Edits to a minibinder against a DUF6362 protein

The target is a DUF6362 domain-containing protein from Alphaproteobacteria.

Target sequence: MAQTASAIPGKPASEATPDPAPLLLREAADTLRRLPRGLARPRLSSWPEVVRDSASLFASSQDAARRPSPPSPQAIDRMDRTLGWLLACDEEARRLVWARAMGISWRRLEDMDGRSHVTLRKIVARGHDRIRVLLAADDKKKPVIRKNSLQDL

Starting binder sequence: MSEEERKLEEFRRKWERRLEAVKTPEEAFRVLDEMVEEIKRQQSEAALKGALAALKYAVFEEFEDLEIKSIAFELYEKVEEILEEIERRRR

In silico complex, binder last:
């Protein structure tokens, strides 16, 4: 049973911001799963191939006839940005990062790929690092709002 | 319903409610630290599964703020990994 080592006393760790890449990827996959066909169709050509393949699988899933809550416009915008960052990953990382985002377990991924858990985690981490760099670059295009301390007042 | 399922549901409901009240990153860390301490105290698969369900709800349905979501998702992934390891060892 893992301890909560993330709360280590004595570190100046209250400033440590978790890497948002795995969350954004998991959220993007959830958004894709819930995306109405009319909103998916115009986007298909801009998506990575592995993402288009996922969209086909979701459309054929047995719960496609049920009413998933449609994603919010903000979730769709985040999905669009995240999938663009995913395109910038190398092809190997892109495939594995997206498989994890879709919820494929490490064990299943090992069975499908044939390489060890350690190897697969390193490749996925490489993809997350790439996305984190791209996320940081995009944030520098919007500097003003992040420096305004309206919440302090 | 089995006793294990009852423990799972009690854990899930308690912590979903606590997570719904989180409005700041500081509150998120505090609530999640408390959840982890309770998981350690119970030392049960039911607590882990209840935590996973509560965290899934919080991250994907309740929270709007990216920072708060990211904090909770980190624990969500750790719990997910622990449960995967437990399942793997059952062979």
């Amino acid at each position: 049973m893992a301890q909560t080592a993330s709360a280590i006393p004595g570190k100046p760790a209250s400033e440590a911001t978790p890497d948002p890449a795995p969350l954004l990827l998991r959220e993007a996959a959830d958004t894709l799963r819930r995306l109405p066909r009319g909103l998916a169709r115009p986007r298909l050509s801009s998506w990575p191939e592995v993402v288009r393949d996922s969209a086909s699988l979701f459309a054929s899933s047995q719960d496609a006839a049920r009413r998933p809550s449609p994603p919010s416009p903000q979730a769709i915008d985040r999905m669009d940005r995240t999938l663009g960052w995913l395109l910038a990953c190398d092809e190997e990382a892109r495939r594995l990062v997206w498989a994890r985002a879709m919820g494929i377990s490490w064990r299943r991924l090992e069975d499908m790929d044939g390489r060890s858990h350690v190897t697969l985690r390193k490749i996925v981490a490489r993809g997350h690092d790439r996305i984190r760099v791209l996320l940081a670059a995009d944030d520098k295009k919007k500097p003003v709002i992040r420096k305004n301390s309206l919440q302090d007042l | 319903m089995s006793e294990e399922e009852r423990k799972l549901e009690e854990f899930r409901r308690k912590w979903e409610r606590r997570l719904e009240a989180v409005k700041t990153p500081e509150e998120a860390f505090r609530v999640l630290d408390e959840m982890v301490e309770e998981i350690k105290r119970q030392q049960s698969e039911a607590a882990l599964k209840g935590a996973l369900a509560a965290l899934k709800y919080a991250v994907f349905e309740e929270f709007e703020d990216l920072e708060i979501k990211s904090i909770a998702f980190e624990l969500y992934e750790k719990v997910e990994e622990i449960l995967e390891e437990i399942e793997r060892r059952r062979r």

All structures and binding outcomes here are computed by a model; none is measured.

The first mutant is Glu37His/Phe60Tyr/Lys69Trp/Glu77Trp. The binder's Phe60 rests against target Arg26 and Glu27, Lys69 touches target Leu23 and pairs with Glu27, Glu77 grazes target Pro22 and Arg26, and Glu37 has no lasting contact. The set is predicted to be severely damaging. No reliable pose emerges, so the lost pairing with Glu27 is only one possible cause.

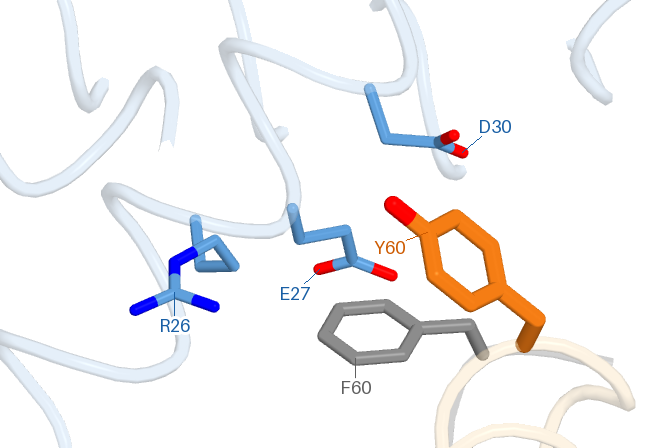
Phe60Tyr beside target Arg26, Glu27 and Asp30, with the old side chain gray, the new one orange and target residues blue. Dashes in these pictures mark polar contacts in a single prediction; a bond that most other predictions lack is treated as absent in the text.

Lys69Gln/Ser70Gln/Ile71Lys/Glu80Asp, also made from the start, alters the same lysine, the residues lying against target Pro18, and Glu80, which forms a salt bridge with target Arg26. By the model, this mutant is far less likely to bind. Its placement is uncertain, perhaps because charge pairing and nonpolar packing are disturbed together.

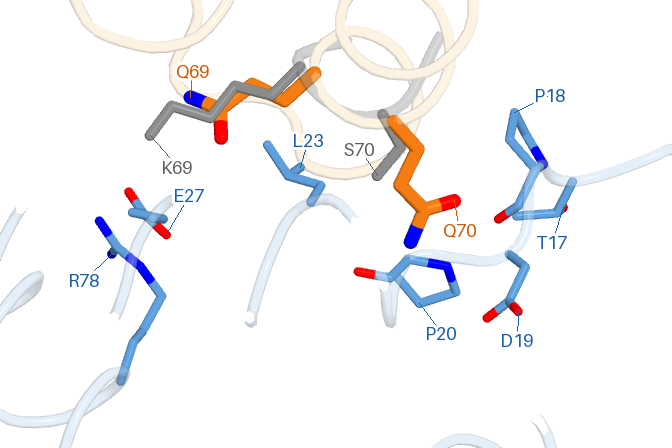
Ser70Gln and Lys69Gln near target Pro18, Leu23 and Glu27.

Glu81Asp shortens an acid on the binder's fourth helix that pairs with target Arg121. The edit is predicted to be advantageous, and this becomes the best design so far. The binder shifts, and Asp81 pairs with target Arg100 instead. Binder Glu77 now bridges target Arg26 and Arg100, suggesting that the shorter acid lets the helix sit better along these arginines.

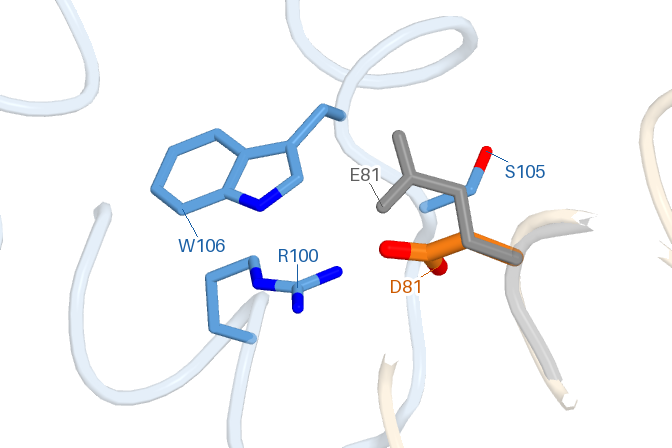
Glu81Asp with target Arg100, Ser105 and Trp106.

Tyr76Arg/Glu77Arg/Glu84Asn/Arg88Asn is built on the Asp81 design. Besides the bridging Glu77, it replaces Tyr76, which brushes target Arg26, Glu84, which bonds to target Ser105 and Arg108, and Arg88, which lies against target Arg107. Predicted binding falls sharply, and no dependable pose is found. Removing acids and adding arginines near target Arg26 probably turns attraction into repulsion.

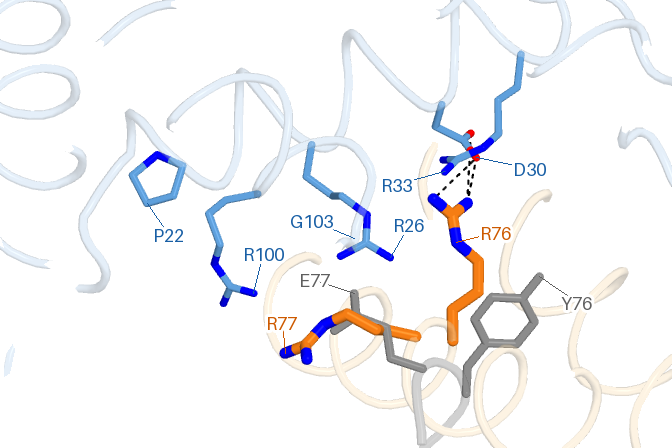
Glu77Arg and Tyr76Arg near target Arg26, Asp30 and Arg100.

In Ser70Gln/Glu80Lys/Glu84Lys/Glu85Ser, the outgoing serine touches target Pro18, Glu80 and Glu84 pair with target Arg26 and Arg108, and Glu85 just reaches target Arg107. The model finds this highly damaging and cannot settle on a complex. The lysines would face positive partners, a likely source of the loss.

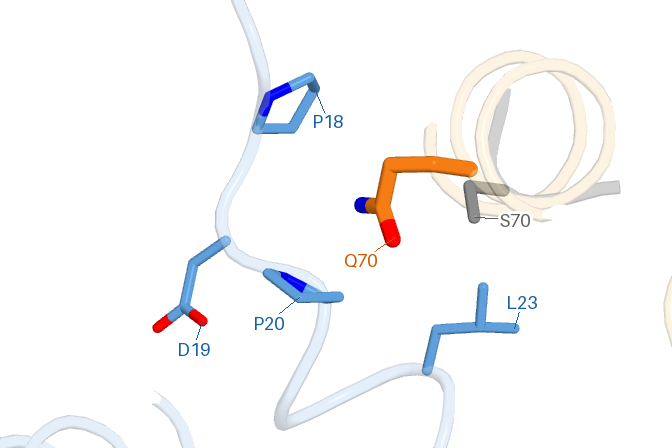
Ser70Gln beside target Pro18, Asp19, Pro20 and Leu23.

Phe73Val/Glu84Ser changes the ring nestled among target Pro22, Leu23 and Arg26, along with the acid serving target Ser105 and Arg108. Binding is predicted to be much less likely, with no trustworthy pose. The smaller side chains plausibly give up both buried surface and charge attraction, in unknown shares.

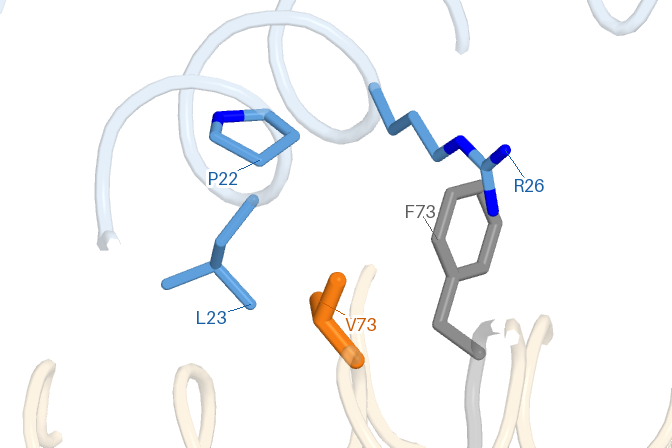
Phe73Val against target Pro22, Leu23 and Arg26.

Next is Tyr57Phe/Leu66Pro/Ser70Gln/Glu77Asp. Tyr57 has no stable partner, Leu66 and Ser70 touch target Pro20 and Pro18 respectively, and Glu77 bridges target Arg26 and Arg100. The combination is predicted to be damaging. In a shifted pose, Gln70 gains contact with target Leu23 and a hydrogen bond to the Asp19 backbone, but Pro66 and Asp77 disengage, and binder Lys69 leaves Leu23 and nears the like-charged target Arg78. Aspartate may lack reach here, and proline may distort the helix.

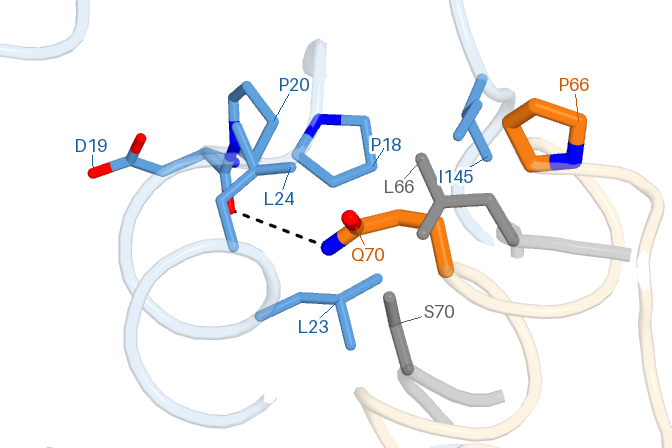
Ser70Gln and Leu66Pro near target Pro18, Asp19, Pro20 and Leu23.

Glu37Lys/Lys69Ile reverses a charge outside the interface and replaces the lysine that meets target Leu23 and Glu27. The model rates this mutant far less likely to bind. It docks differently, with Lys37 skimming target Ser46 and Ile69 skimming target Arg95 and Trp98. A positive charge at binder position 69 may help fix the orientation.

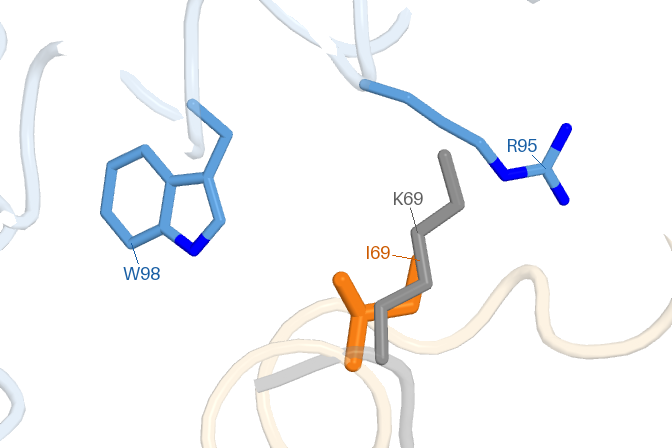
Lys69Ile with target Arg95 and Trp98.

Glu77Asp/Glu80Asp shortens the acids paired with target Arg26, of which Glu77 also reaches target Arg100. The predicted damage is large, although charge is conserved. The binder shifts, Asp77 holds only Arg100, and Asp80 loses steady contact. A new hydrogen bond from binder Asp81 to target Trp106 does not compensate. Reaching Arg26 seems to need the length of glutamate.

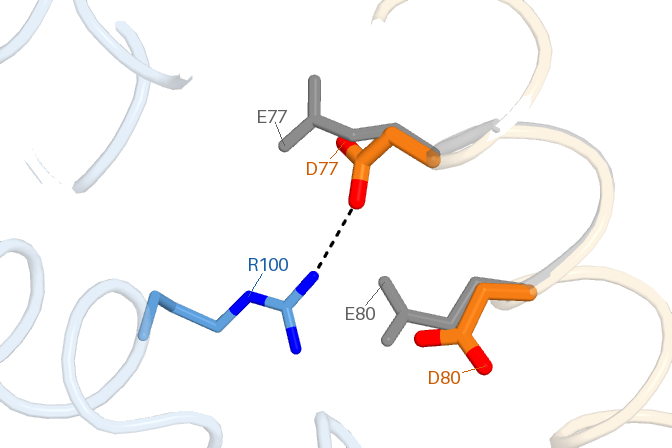
Glu77Asp and Glu80Asp with target Arg100.

Glu80Asn/Asp81Phe neutralizes binder acids that pair with target Arg26 and Arg100. By the model, binding becomes much less likely, and no clear pose remains. Neither new side chain can form a salt bridge, and the ring may also crowd this polar patch.

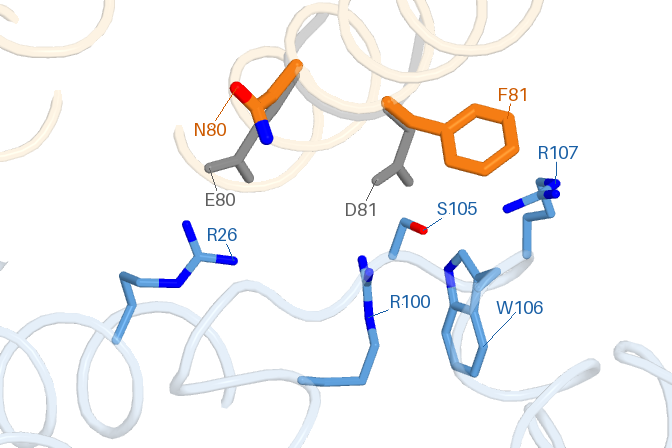
Asp81Phe and Glu80Asn near target Arg26, Arg100 and Trp106.

Phe73Met/Glu77Arg edits the ring on target Pro22, Leu23 and Arg26 and the bridging acid one helical turn away. It is predicted to be strongly damaging, leaving the complex unresolved. An arginine between target Arg26 and Arg100 is probably repelled, so methionine cannot be judged separately.

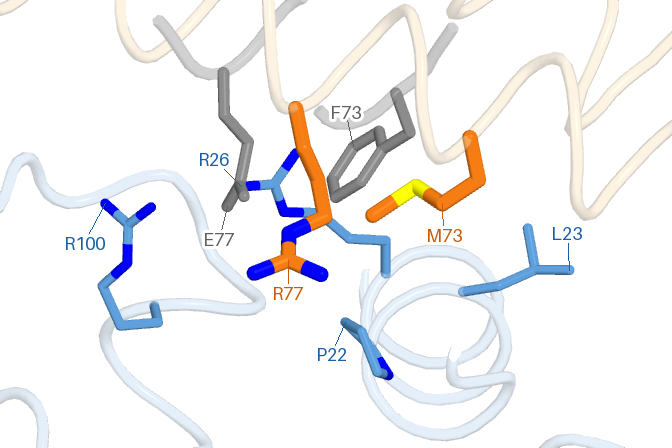
Phe73Met and Glu77Arg with target Pro22, Leu23, Arg26 and Arg100.

Ser70Tyr/Phe73Trp enlarges the serine beside target Pro18 and that same ring. The computed chance of binding drops steeply, and the binder finds no convincing position. These bulky aromatics may keep the helix from approaching closely.

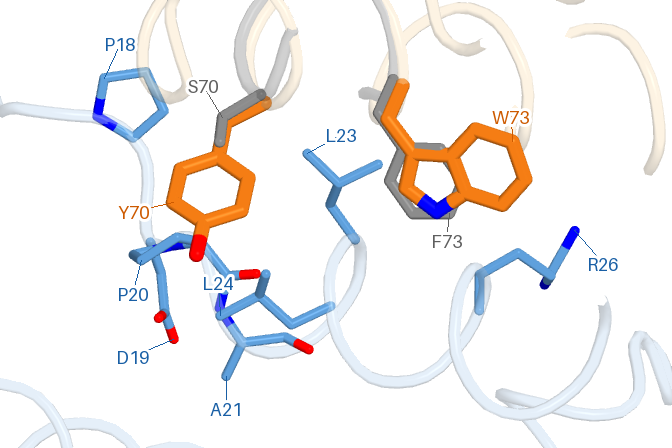
Ser70Tyr and Phe73Trp near target Pro18, Pro20, Leu23 and Arg26.

Lys69Arg/Glu84Asp preserves the charges facing target Glu27 and Arg108. The pair is predicted to be advantageous and joins Asp81 in the best design so far. Arg69 keeps the contacts with target Leu23 and Glu27, while Asp84 retains its bonds to target Ser105 and Arg108 and now also presses against them. As the pose shifts, binder Glu85 gains a salt bridge with target Arg107. A closer fit here may explain the gain, though neither edit is tested alone.

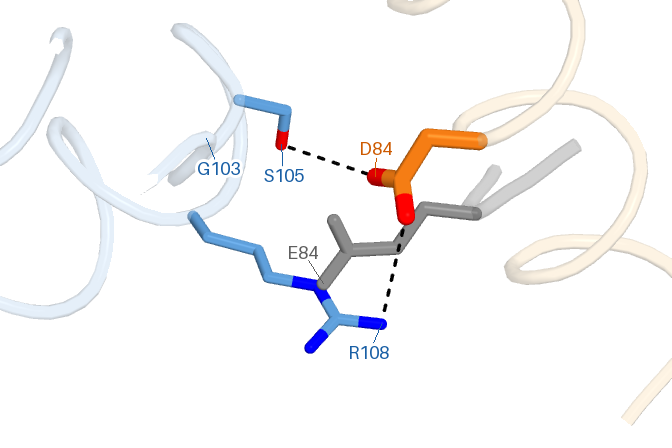
Glu84Asp beside target Gly103, Ser105 and Arg108.

Phe60Trp/Glu77Met/Asp84Ala/Glu85Lys starts from that design, where Phe60 lies on target Leu23 and Arg26 and the acids engage target Arg26, Arg100, Arg108 and Arg107. The model finds the mutant far less likely to bind and offers no firm pose. Stripping negative charge from this face is a likely cause, which obscures any effect of the tryptophan.

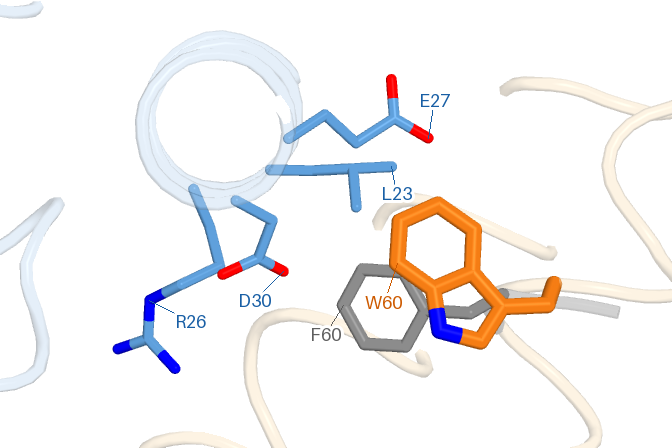
Phe60Trp near target Leu23, Arg26, Glu27 and Asp30.

In Glu26Asp/Phe29Leu/Leu66Ile/Arg88Ile, binder Glu26 has no regular contact, Phe29 touches target Ala13 and Ser14, and Leu66 touches target Pro20. Arg88 pairs with target Asp111 and sits against the like-charged Arg107. By the model, this mutant is more likely to bind, and all its edits are kept. In the adjusted pose, Asp26 stays unengaged, Leu29 keeps Ser14, Ile66 keeps Pro20, and binder Glu67 meets target Pro18. Ile88 lies along target Arg107 and Arg108, plausibly trading repulsion for nonpolar contact with their stems, but the credit cannot be assigned to one edit.

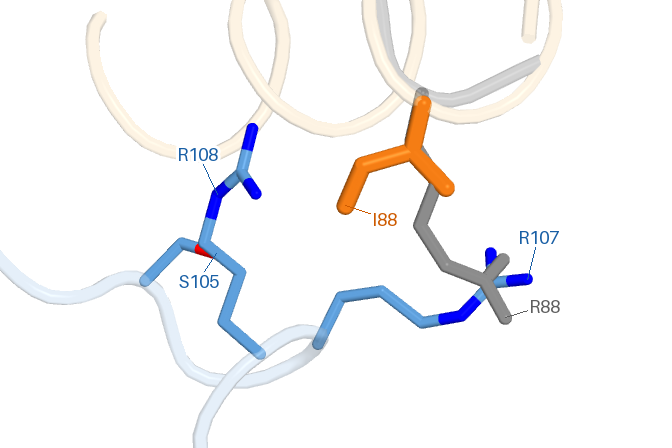
Arg88Ile with target Ser105, Arg107 and Arg108.

Phe73Leu alone replaces the ring on target Pro22, Leu23 and Arg26. It is predicted to be severely damaging and is not kept. Leucine touches the same residues, yet binder Phe60 loses target Leu23, Ile66 moves from target Pro20 to Leu23, and Glu77 loses target Arg100. The shape of the ring seems to keep neighboring contacts aligned.

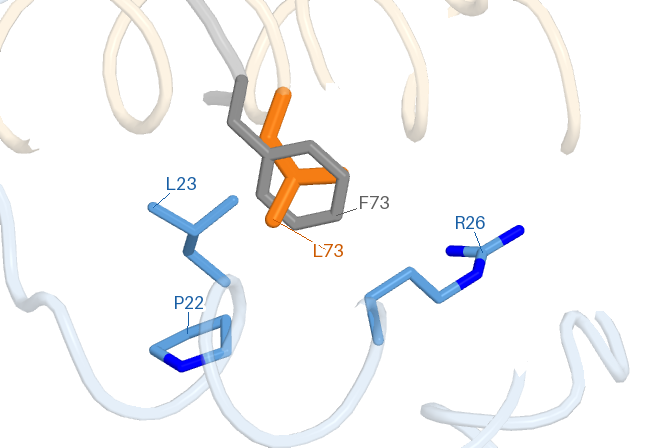
Phe73Leu against target Pro22, Leu23 and Arg26.

The best design overall is Glu26Asp/Phe29Leu/Leu66Ile/Lys69Arg/Glu81Asp/Glu84Asp/Arg88Ile. It has a confidently modelled interface and is predicted to be far more likely to bind than the start.

Final binder sequence: MSEEERKLEEFRRKWERRLEAVKTPDEALRVLDEMVEEIKRQQSEAALKGALAALKYAVFEEFEDIEIRSIAFELYEKVEDILDEIEIRRR

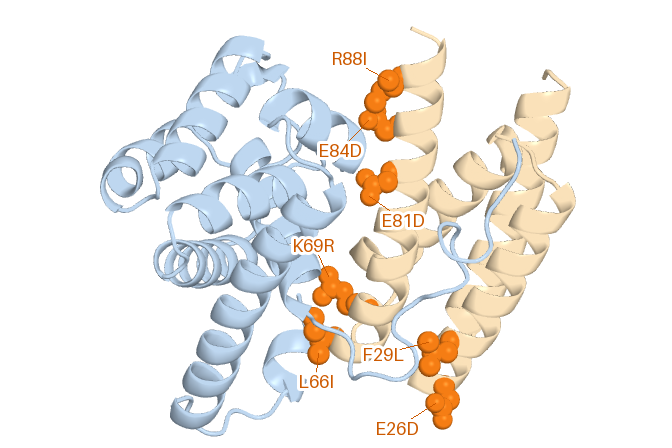
The final complex, with the target pale blue, the binder pale orange and side chains that differ from the start as orange spheres.

For this target, the predictions favor a binder helix with a largely nonpolar end followed by an acidic stretch. Binder Phe73, supported by Phe60 from the adjacent helix, Ile66, Ile71 and a small Ser70, covers the target surface from Pro18 to Arg26. Phenylalanine has the most direct support at 73, where even leucine is costly. Position 69 appears to need a long positive side chain for target Glu27.

Further along, the predictions favor acids of matched length: glutamate at binder 77 and 80 for target Arg26, aspartate at 81 for Arg100, aspartate at 84 for Ser105 and Arg108, and glutamate at 85 for Arg107, with a nonpolar residue at 88. They disfavor neutralizing or reversing these acids, shortening 77 and 80, resizing Phe73 and adding bulk at 70. Only positions 73 and 81 are tested singly, so the other preferences are inferred from combined edits.